Our target was a universal stress protein from Deinococci: MYKRILLPTDGSPCSEKALRQGLELAKTLGAQATVLYVIEDPTAHLPLLPEGVPYEVQLYEDLRRSADAALARAKEIADEVGVPVRTEQLEGLPVPAIVEAAKAYDLVVMGTHGRTGMEKLLLGSVTDGVLHRTHTPVLVVRCA

Our starting nanobody, numbered sequentially along the chain, was: EVQLVESGGGLVQAGGSLRLSCVASGIIVRYSRLAWYRQPPGNERDWVATIRGDQTVYADSVKGRFTVSRDNAKNTLYLQMNSLEPEDTATYYCWDYLNKIWGQGTLVTVSS

Co-folded model of the target and the binder:
Amino acid sequence: MYKRILLPTDGSPCSEKALRQGLELAKTLGAQATVLYVIEDPTAHLPLLPEGVPYEVQLYEDLRRSADAALARAKEIADEVGVPVRTEQLEGLPVPAIVEAAKAYDLVVMGTHGRTGMEKLLLGSVTDGVLHRTHTPVLVVRCA
Amino acid sequence: EVQLVESGGGLVQAGGSLRLSCVASGIIVRYSRLAWYRQPPGNERDWVATIRGDQTVYADSVKGRFTVSRDNAKNTLYLQMNSLEPEDTATYYCWDYLNKIWGQGTLVTVSS
């Protein structure tokens, strides 16, 4: 049934819990697992500077390094579960980026919350937004 | 895999206009920080313009003559070049800041 599973992560404990459960599911189903990290430009709301190439190169080096670290952690979790993963990174806003990526997959597995999760069992804004916009089935993992 | 493909270059008379395209895959043009650069024959690559979201900034040498736009449905970045001068002769490249990827370039020749 599910052959291609998308596992968005932001490096938070909640996303890592969802990632682990999604990887266990992929192992059980013999499905392909892809971990996605969305790189959000922290300066997107600031005035764009003329010819910012050298300054902006360092900014993007740091963003790439953070993404690489999160994806390396995801690969460690995949090794612990015993299932291979593909990793991908994409610049954008979390909800639109995950919705767009999900078009190529049969299932998305997400946690209830992200980096600033609330303990009240409410859905975080990214998970809520994805649920309202994607046509791809979403499995939501409750964080505890 | 991220890929950028420029097109639309050619020979044009001084005072003329030309529109360049940069078709992207592996990124979402709408959300990406992208730039146009140009390399005049025998010279170093010069910055032309950068776009991010609703903001665009231009090099002084092209301000008022060049306009960057995009078509999100086609995932394509454009450079509209008006009032072209012989000094605008160059190979034009698009650039993705995050992935540090250049396109193959498209040659623009402006004759007097």

Every structure and binding outcome here was computed, not measured.

## Variant 1

Here's what V57A/L98F/K100A did to this binder: it lowered predicted affinity. The original residues had touched target L48, nestled against I39, Y60 and E91, and formed a salt bridge with E61, respectively. The variant could not be placed reliably, so the cause stayed unclear.

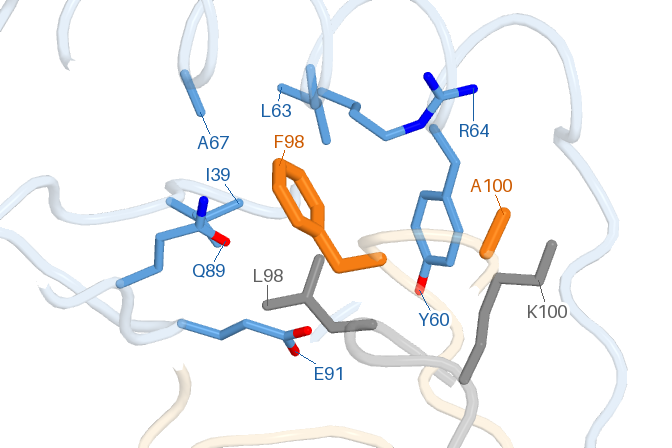
L98F/K100A near target I39, Y60 and R64, with old side chains gray, new ones orange and target residues blue. Each close-up shows one of several predicted models, with close polar atoms joined by dashes; the text goes by what most predictions agree on, which may be fewer bonds.

## Variant 2

Against the target, Y97F/N99F/K100A was predicted to perform far better than the parent sequence. Binder N99 had lacked a stable partner, whereas F99 lay against target I39, R64 and Q89 through E91. Binder F97 kept target Y60 and added E51 and G52. The extra packing, with new CDR1 hydrogen bonds to target E91, probably outweighed the lost K100 salt bridge. All three substitutions were carried forward.

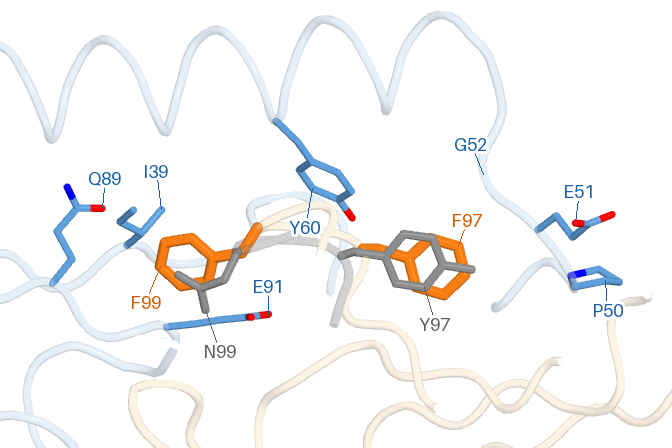
Y97F/N99F beside target I39, E51, Y60 and E91.

## Variant 3

For I28F/F97W/F99W, the prediction was a large drop in affinity. Binder W97 reached nothing new, W99 lost target L90 and E91, and position 28 lost its backbone hydrogen bond to E91. The added bulk may have pried the binder off that target strand.

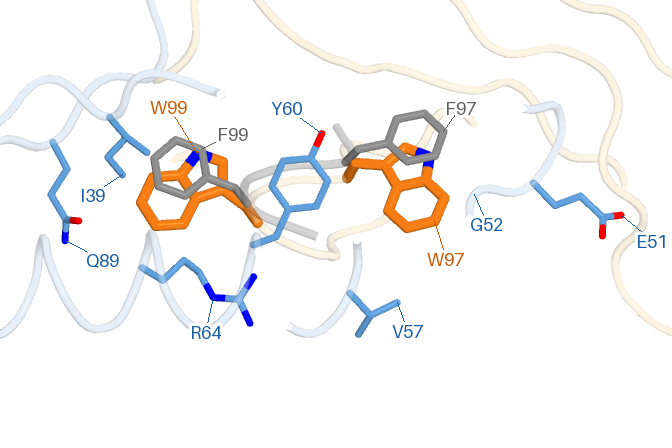
F97W/F99W among target I39, E51, Y60 and R64.

## Variant 4

What did V57I/D96N do? It raised predicted affinity, giving a new parent sequence. Binder I57 added target L49 to its contacts with L48 and P50. Binder D96 had held a negative charge near target E91, whereas neutral N96 hydrogen-bonded to it. Fuller packing, relief of repulsion or both could explain the gain.

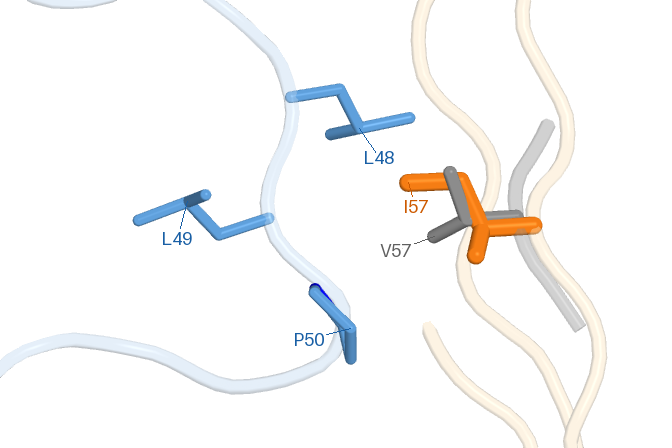
V57I beside target L48, L49 and P50.

## Variant 5

Y31R/I57Y bound far worse than the parent sequence in the prediction. Binder R31 gained a salt bridge to target E91 but lost P96, while binder I28 lost its backbone pairing with E91. Binder Y57 traded contact with target L49 for a hydrogen bond to the L48 backbone. The new polar contacts apparently could not repay those losses.

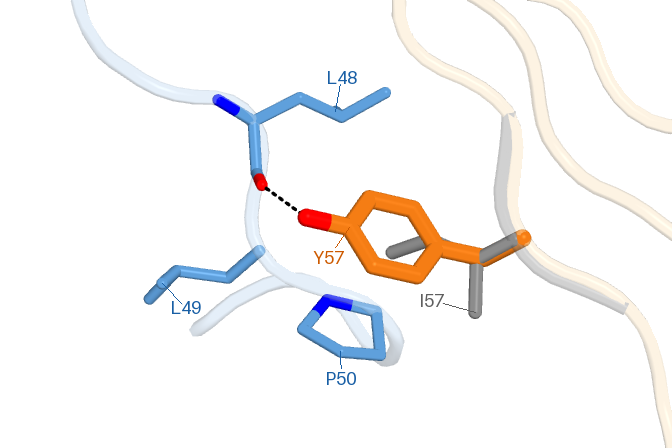
I57Y near target L48, L49 and P50, with the old binder laid onto the new pose.

## Variant 6

R30E/Q55N/F97Y came out as affinity-neutral in the modelling, and the parent sequence stayed. Binder position 30 had no lasting contact either way, and N55 still touched target L48. Binder Y97 lay against target Y60 instead of E51 and G52, suggesting that either ring could serve here.

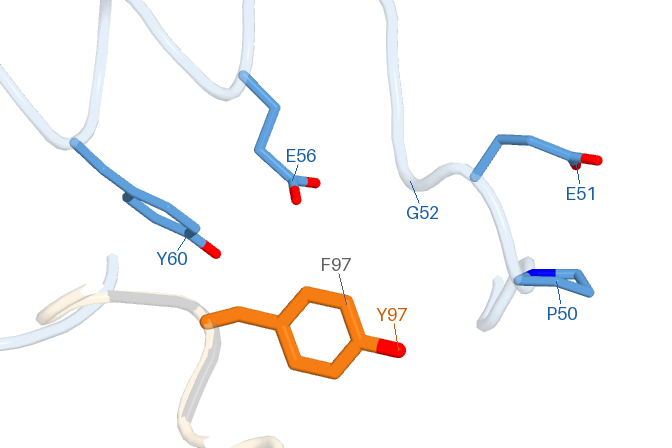
F97Y among target E51, G52 and Y60.

## Variant 7

Here's what S32F/L98K did: it sharply lowered predicted affinity. Binder S32 had hydrogen-bonded to target E91, and L98 had sat among target I39, D41, Y60 and E91. No dependable arrangement emerged for the variant, so crowding at 32 and burying a charge at 98 were only possible explanations.

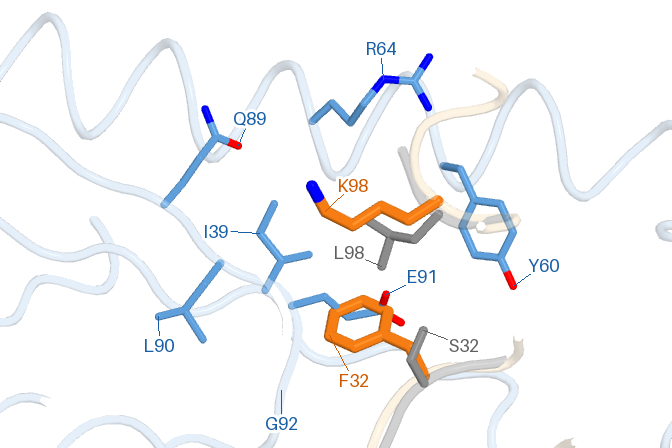
S32F/L98K laid onto the earlier design's pose, near target I39, Y60 and E91.

## Variant 8

Against the target, S32K/T50V was computed to do far worse than the parent sequence. Valine lacks threonine's hydroxyl, and binder position 50 lost its hydrogen bond to the target P50 backbone. Binder K32 bonded to target E91 through its backbone, without a salt bridge. The binder shifted, and CDR1 lost its backbone pairing with E91, probably a costly change.

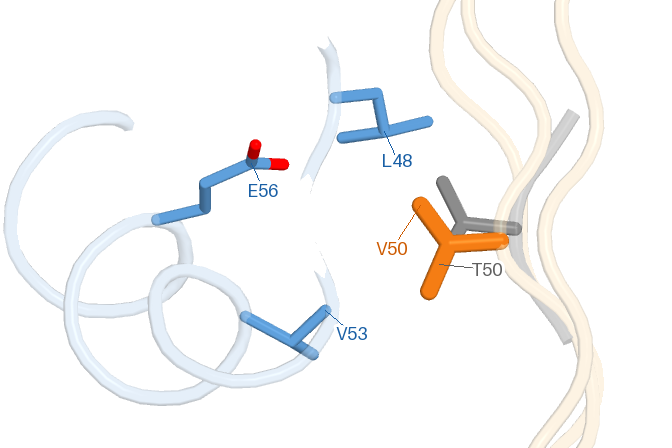
T50V near target L48, V53 and E56, with the old binder laid onto the new pose.

## Variant 9

The computed verdict on R52T/F97N/A100T was reduced affinity. Binder R52 had hydrogen-bonded to the backbone of target T43 and L46; the shorter T52 bonded to A44 instead. Binder N97 exchanged target E51 and G52 for Y60, while T100 only grazed R64. Losing arginine's reach or the aromatic ring plausibly hurt.

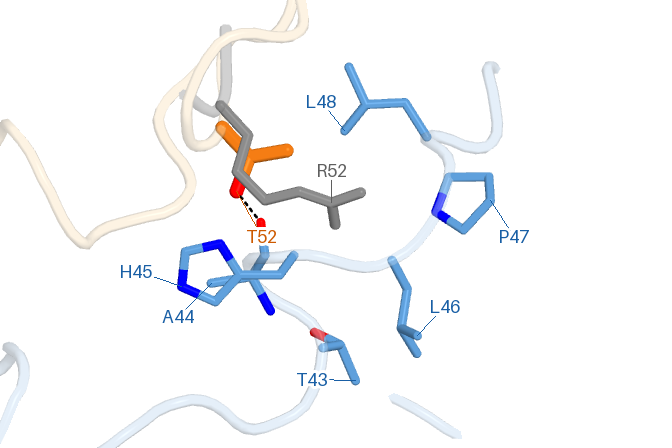
R52T beside target T43, A44, L46 and L48.

## Variant 10

With T50I/N96R/F99Y, predicted affinity fell steeply. Binder R96 formed a salt bridge with target E91, and Y99 hydrogen-bonded to D68 and Q89 but left I39 and E91. Binder I50 abandoned target L48 and P50 for V53. The binder also moved, undoing CDR1's backbone pairing with E91, so attractive individual bonds seemed to come at the expense of overall fit.

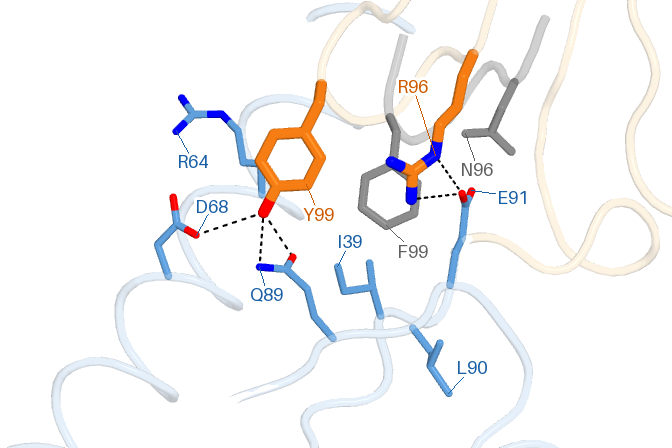
N96R/F99Y among target I39, D68, Q89 and E91.

## Variant 11

G26N/R30E was predicted to outperform the parent sequence, and replaced it. Binder N26 kept glycine's backbone pairing with target E91, while adding contact with L90 and a hydrogen bond to the Q89 backbone. Binder E30 found no regular partner, which made a firmer hold on the strand the likelier explanation, though neither substitution was tested alone.

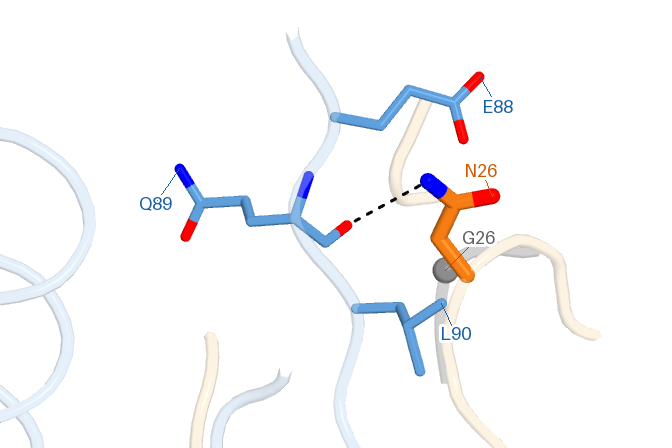
G26N alongside target E88, Q89 and L90.

## Variant 12

The modelling marked Y31H/T50L/F99Y as strongly affinity-reducing. Binder Y31 had covered target G92, L93 and P96, T50 had bonded to the target P50 backbone, and F99 had rested on target I39 and Q89 through E91. Without a trustworthy structure for the variant, the loss could not be traced further.

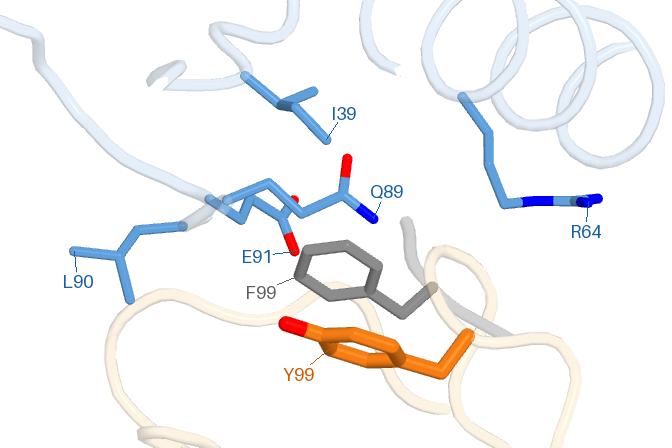
F99Y near target I39, R64, Q89 and E91.

## Variant 13

What did Y31T/F97N do? It greatly lowered predicted affinity. Binder T31 no longer held target G92, L93 or P96. Binder N97 kept target Y60 and made hydrogen bonds to E51 and R64, but stopped packing against E51 and G52. Small polar residues were apparently poor replacements for these broad rings.

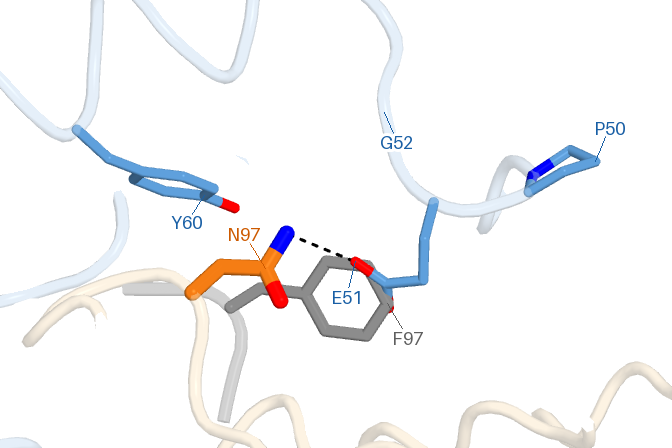
F97N among target E51, G52 and Y60.

## Variant 14

Against the target, Y31R/I57P was expected to fare worse than the parent sequence. Binder R31 retained only target L93, and P57 retained only target L48. Thinner packing at both nonpolar patches was a reasonable explanation, and proline may also have strained the binder's backbone.

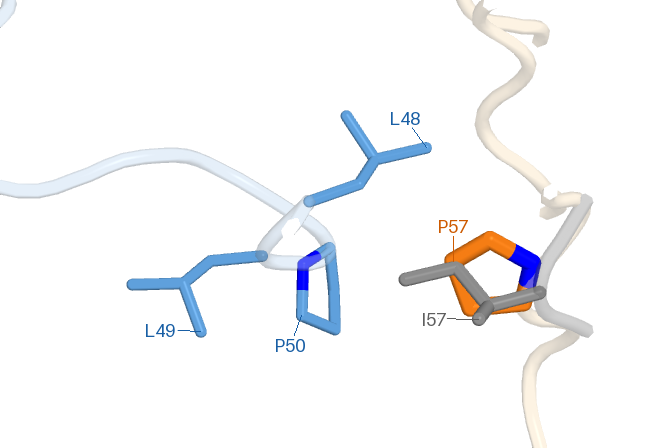
I57P beside target L48, L49 and P50.

## Variant 15

For N26G/F99R, the forecast was much weaker binding. Returning binder position 26 to glycine removed its contacts with target Q89 and L90. Binder R99 touched target I39 and hydrogen-bonded to Q89, but lost L90 and E91. Both substitutions thus withdrew contacts from the same strand, perhaps explaining the size of the drop.

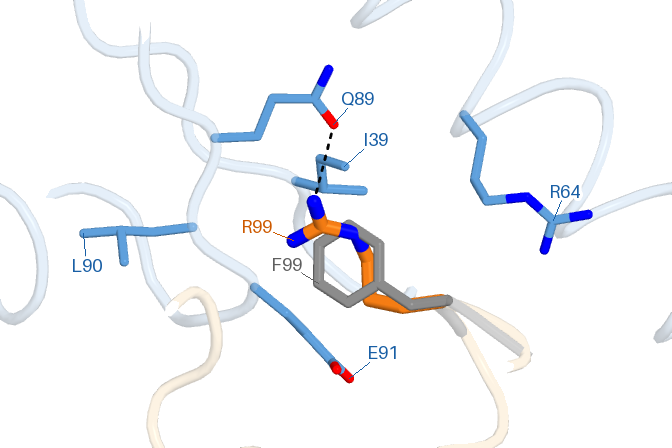
F99R near target I39, Q89, L90 and E91.

## Variant 16

Here's what Y31I/A100W did: it lowered predicted affinity. Binder I31 kept target G92 and L93 but missed P96, and binder Y37 lost its hold on target E51. Binder W100 reached target V57, which apparently was not enough to compensate.

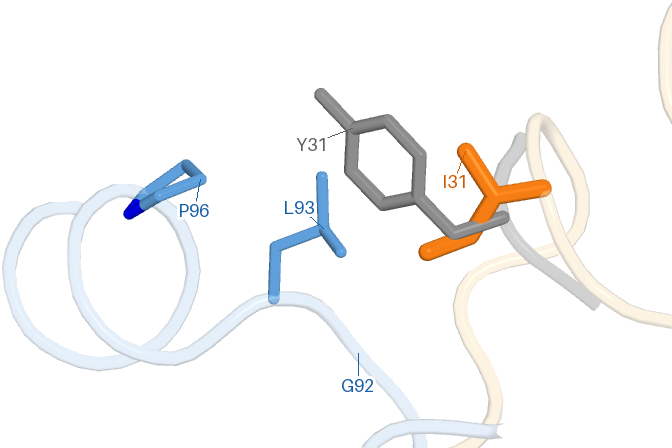
Y31I beside target G92, L93 and P96.

## Variant 17

Y31M/A100W trailed the parent sequence in predicted binding. Binder M31 preserved all of tyrosine's partners, and W100 again met target V57, so those contacts did not explain the decline. Methionine's flexibility might have mattered, or the tryptophan itself: both W100 variants lost the hydrogen bond from binder Y37 to target E51.

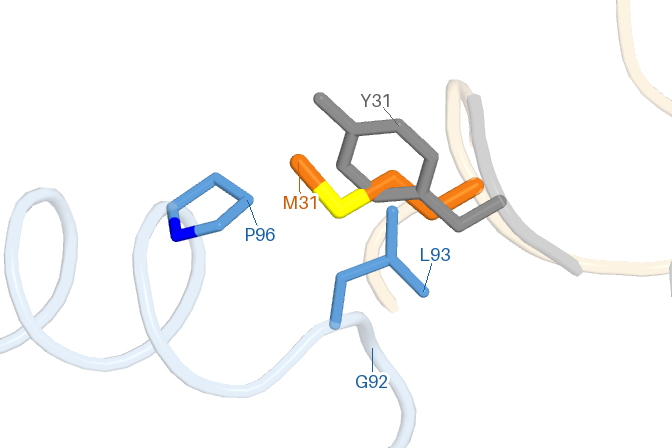
Y31M beside target G92, L93 and P96.

## Variant 18

The computed verdict on N26W/R33N was lower affinity. Binder W26 gained packing against target L36 and E88 but lost the Q89 hydrogen bond. Binder N33 bonded to target Y60, giving up arginine's salt bridge with E56 and hydrogen bonds to the L49 and E51 backbones. Those polar anchors were probably worth more than the new contacts.

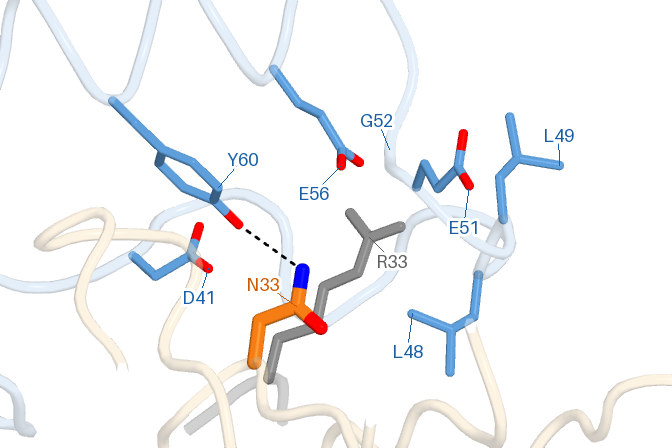
R33N among target L49, E51, E56 and Y60.

## What this target wants

The best design was variant 11, predicted to bind far better than the start. It carried G26N/R30E/V57I/D96N/Y97F/N99F/K100A: EVQLVESGGGLVQAGGSLRLSCVASNIIVEYSRLAWYRQPPGNERDWVATIRGDQTIYADSVKGRFTVSRDNAKNTLYLQMNSLEPEDTATYYCWNFLFAIWGQGTLVTVSS

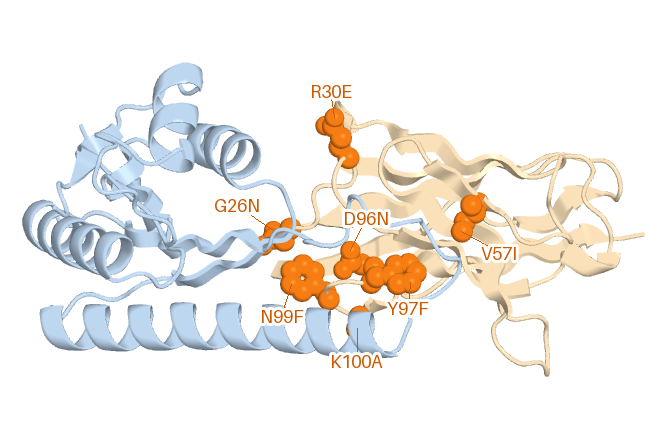
The whole final complex, with the target pale blue, the binder pale orange and side chains that differ from the start as orange spheres.

Because substitutions always came in groups, the preferences at single positions are inferences.

Along the target strand from Q89 to E91, the predictions favored backbone pairing with binder positions 26 and 28, held by asparagine and isoleucine. Around target E91 they favored small, neutral hydrogen-bond partners, binder S32 and N96, over charged ones.

For packing, they favored binder Y31 over target G92, L93 and P96, binder L98 and F99 against target I39, and phenylalanine or tyrosine at binder position 97 near target Y60.

Along the target loop from T43 to G52, they favored binder R33, T50 and R52 for hydrogen bonds to the backbone, with R33 also pairing with target E56. Binder I57 supplied aliphatic packing, while framework Y37 and W47 met the loop around target P50 and E51. Binder positions 30 and 100 made little or no contact.

The predictions argued against replacing the binder's Y31 or F99, shortening its anchoring arginines, removing the hydroxyl at 50 or enlarging position 32. They favored preserving backbone pairing and close packing over trading them for a new salt bridge.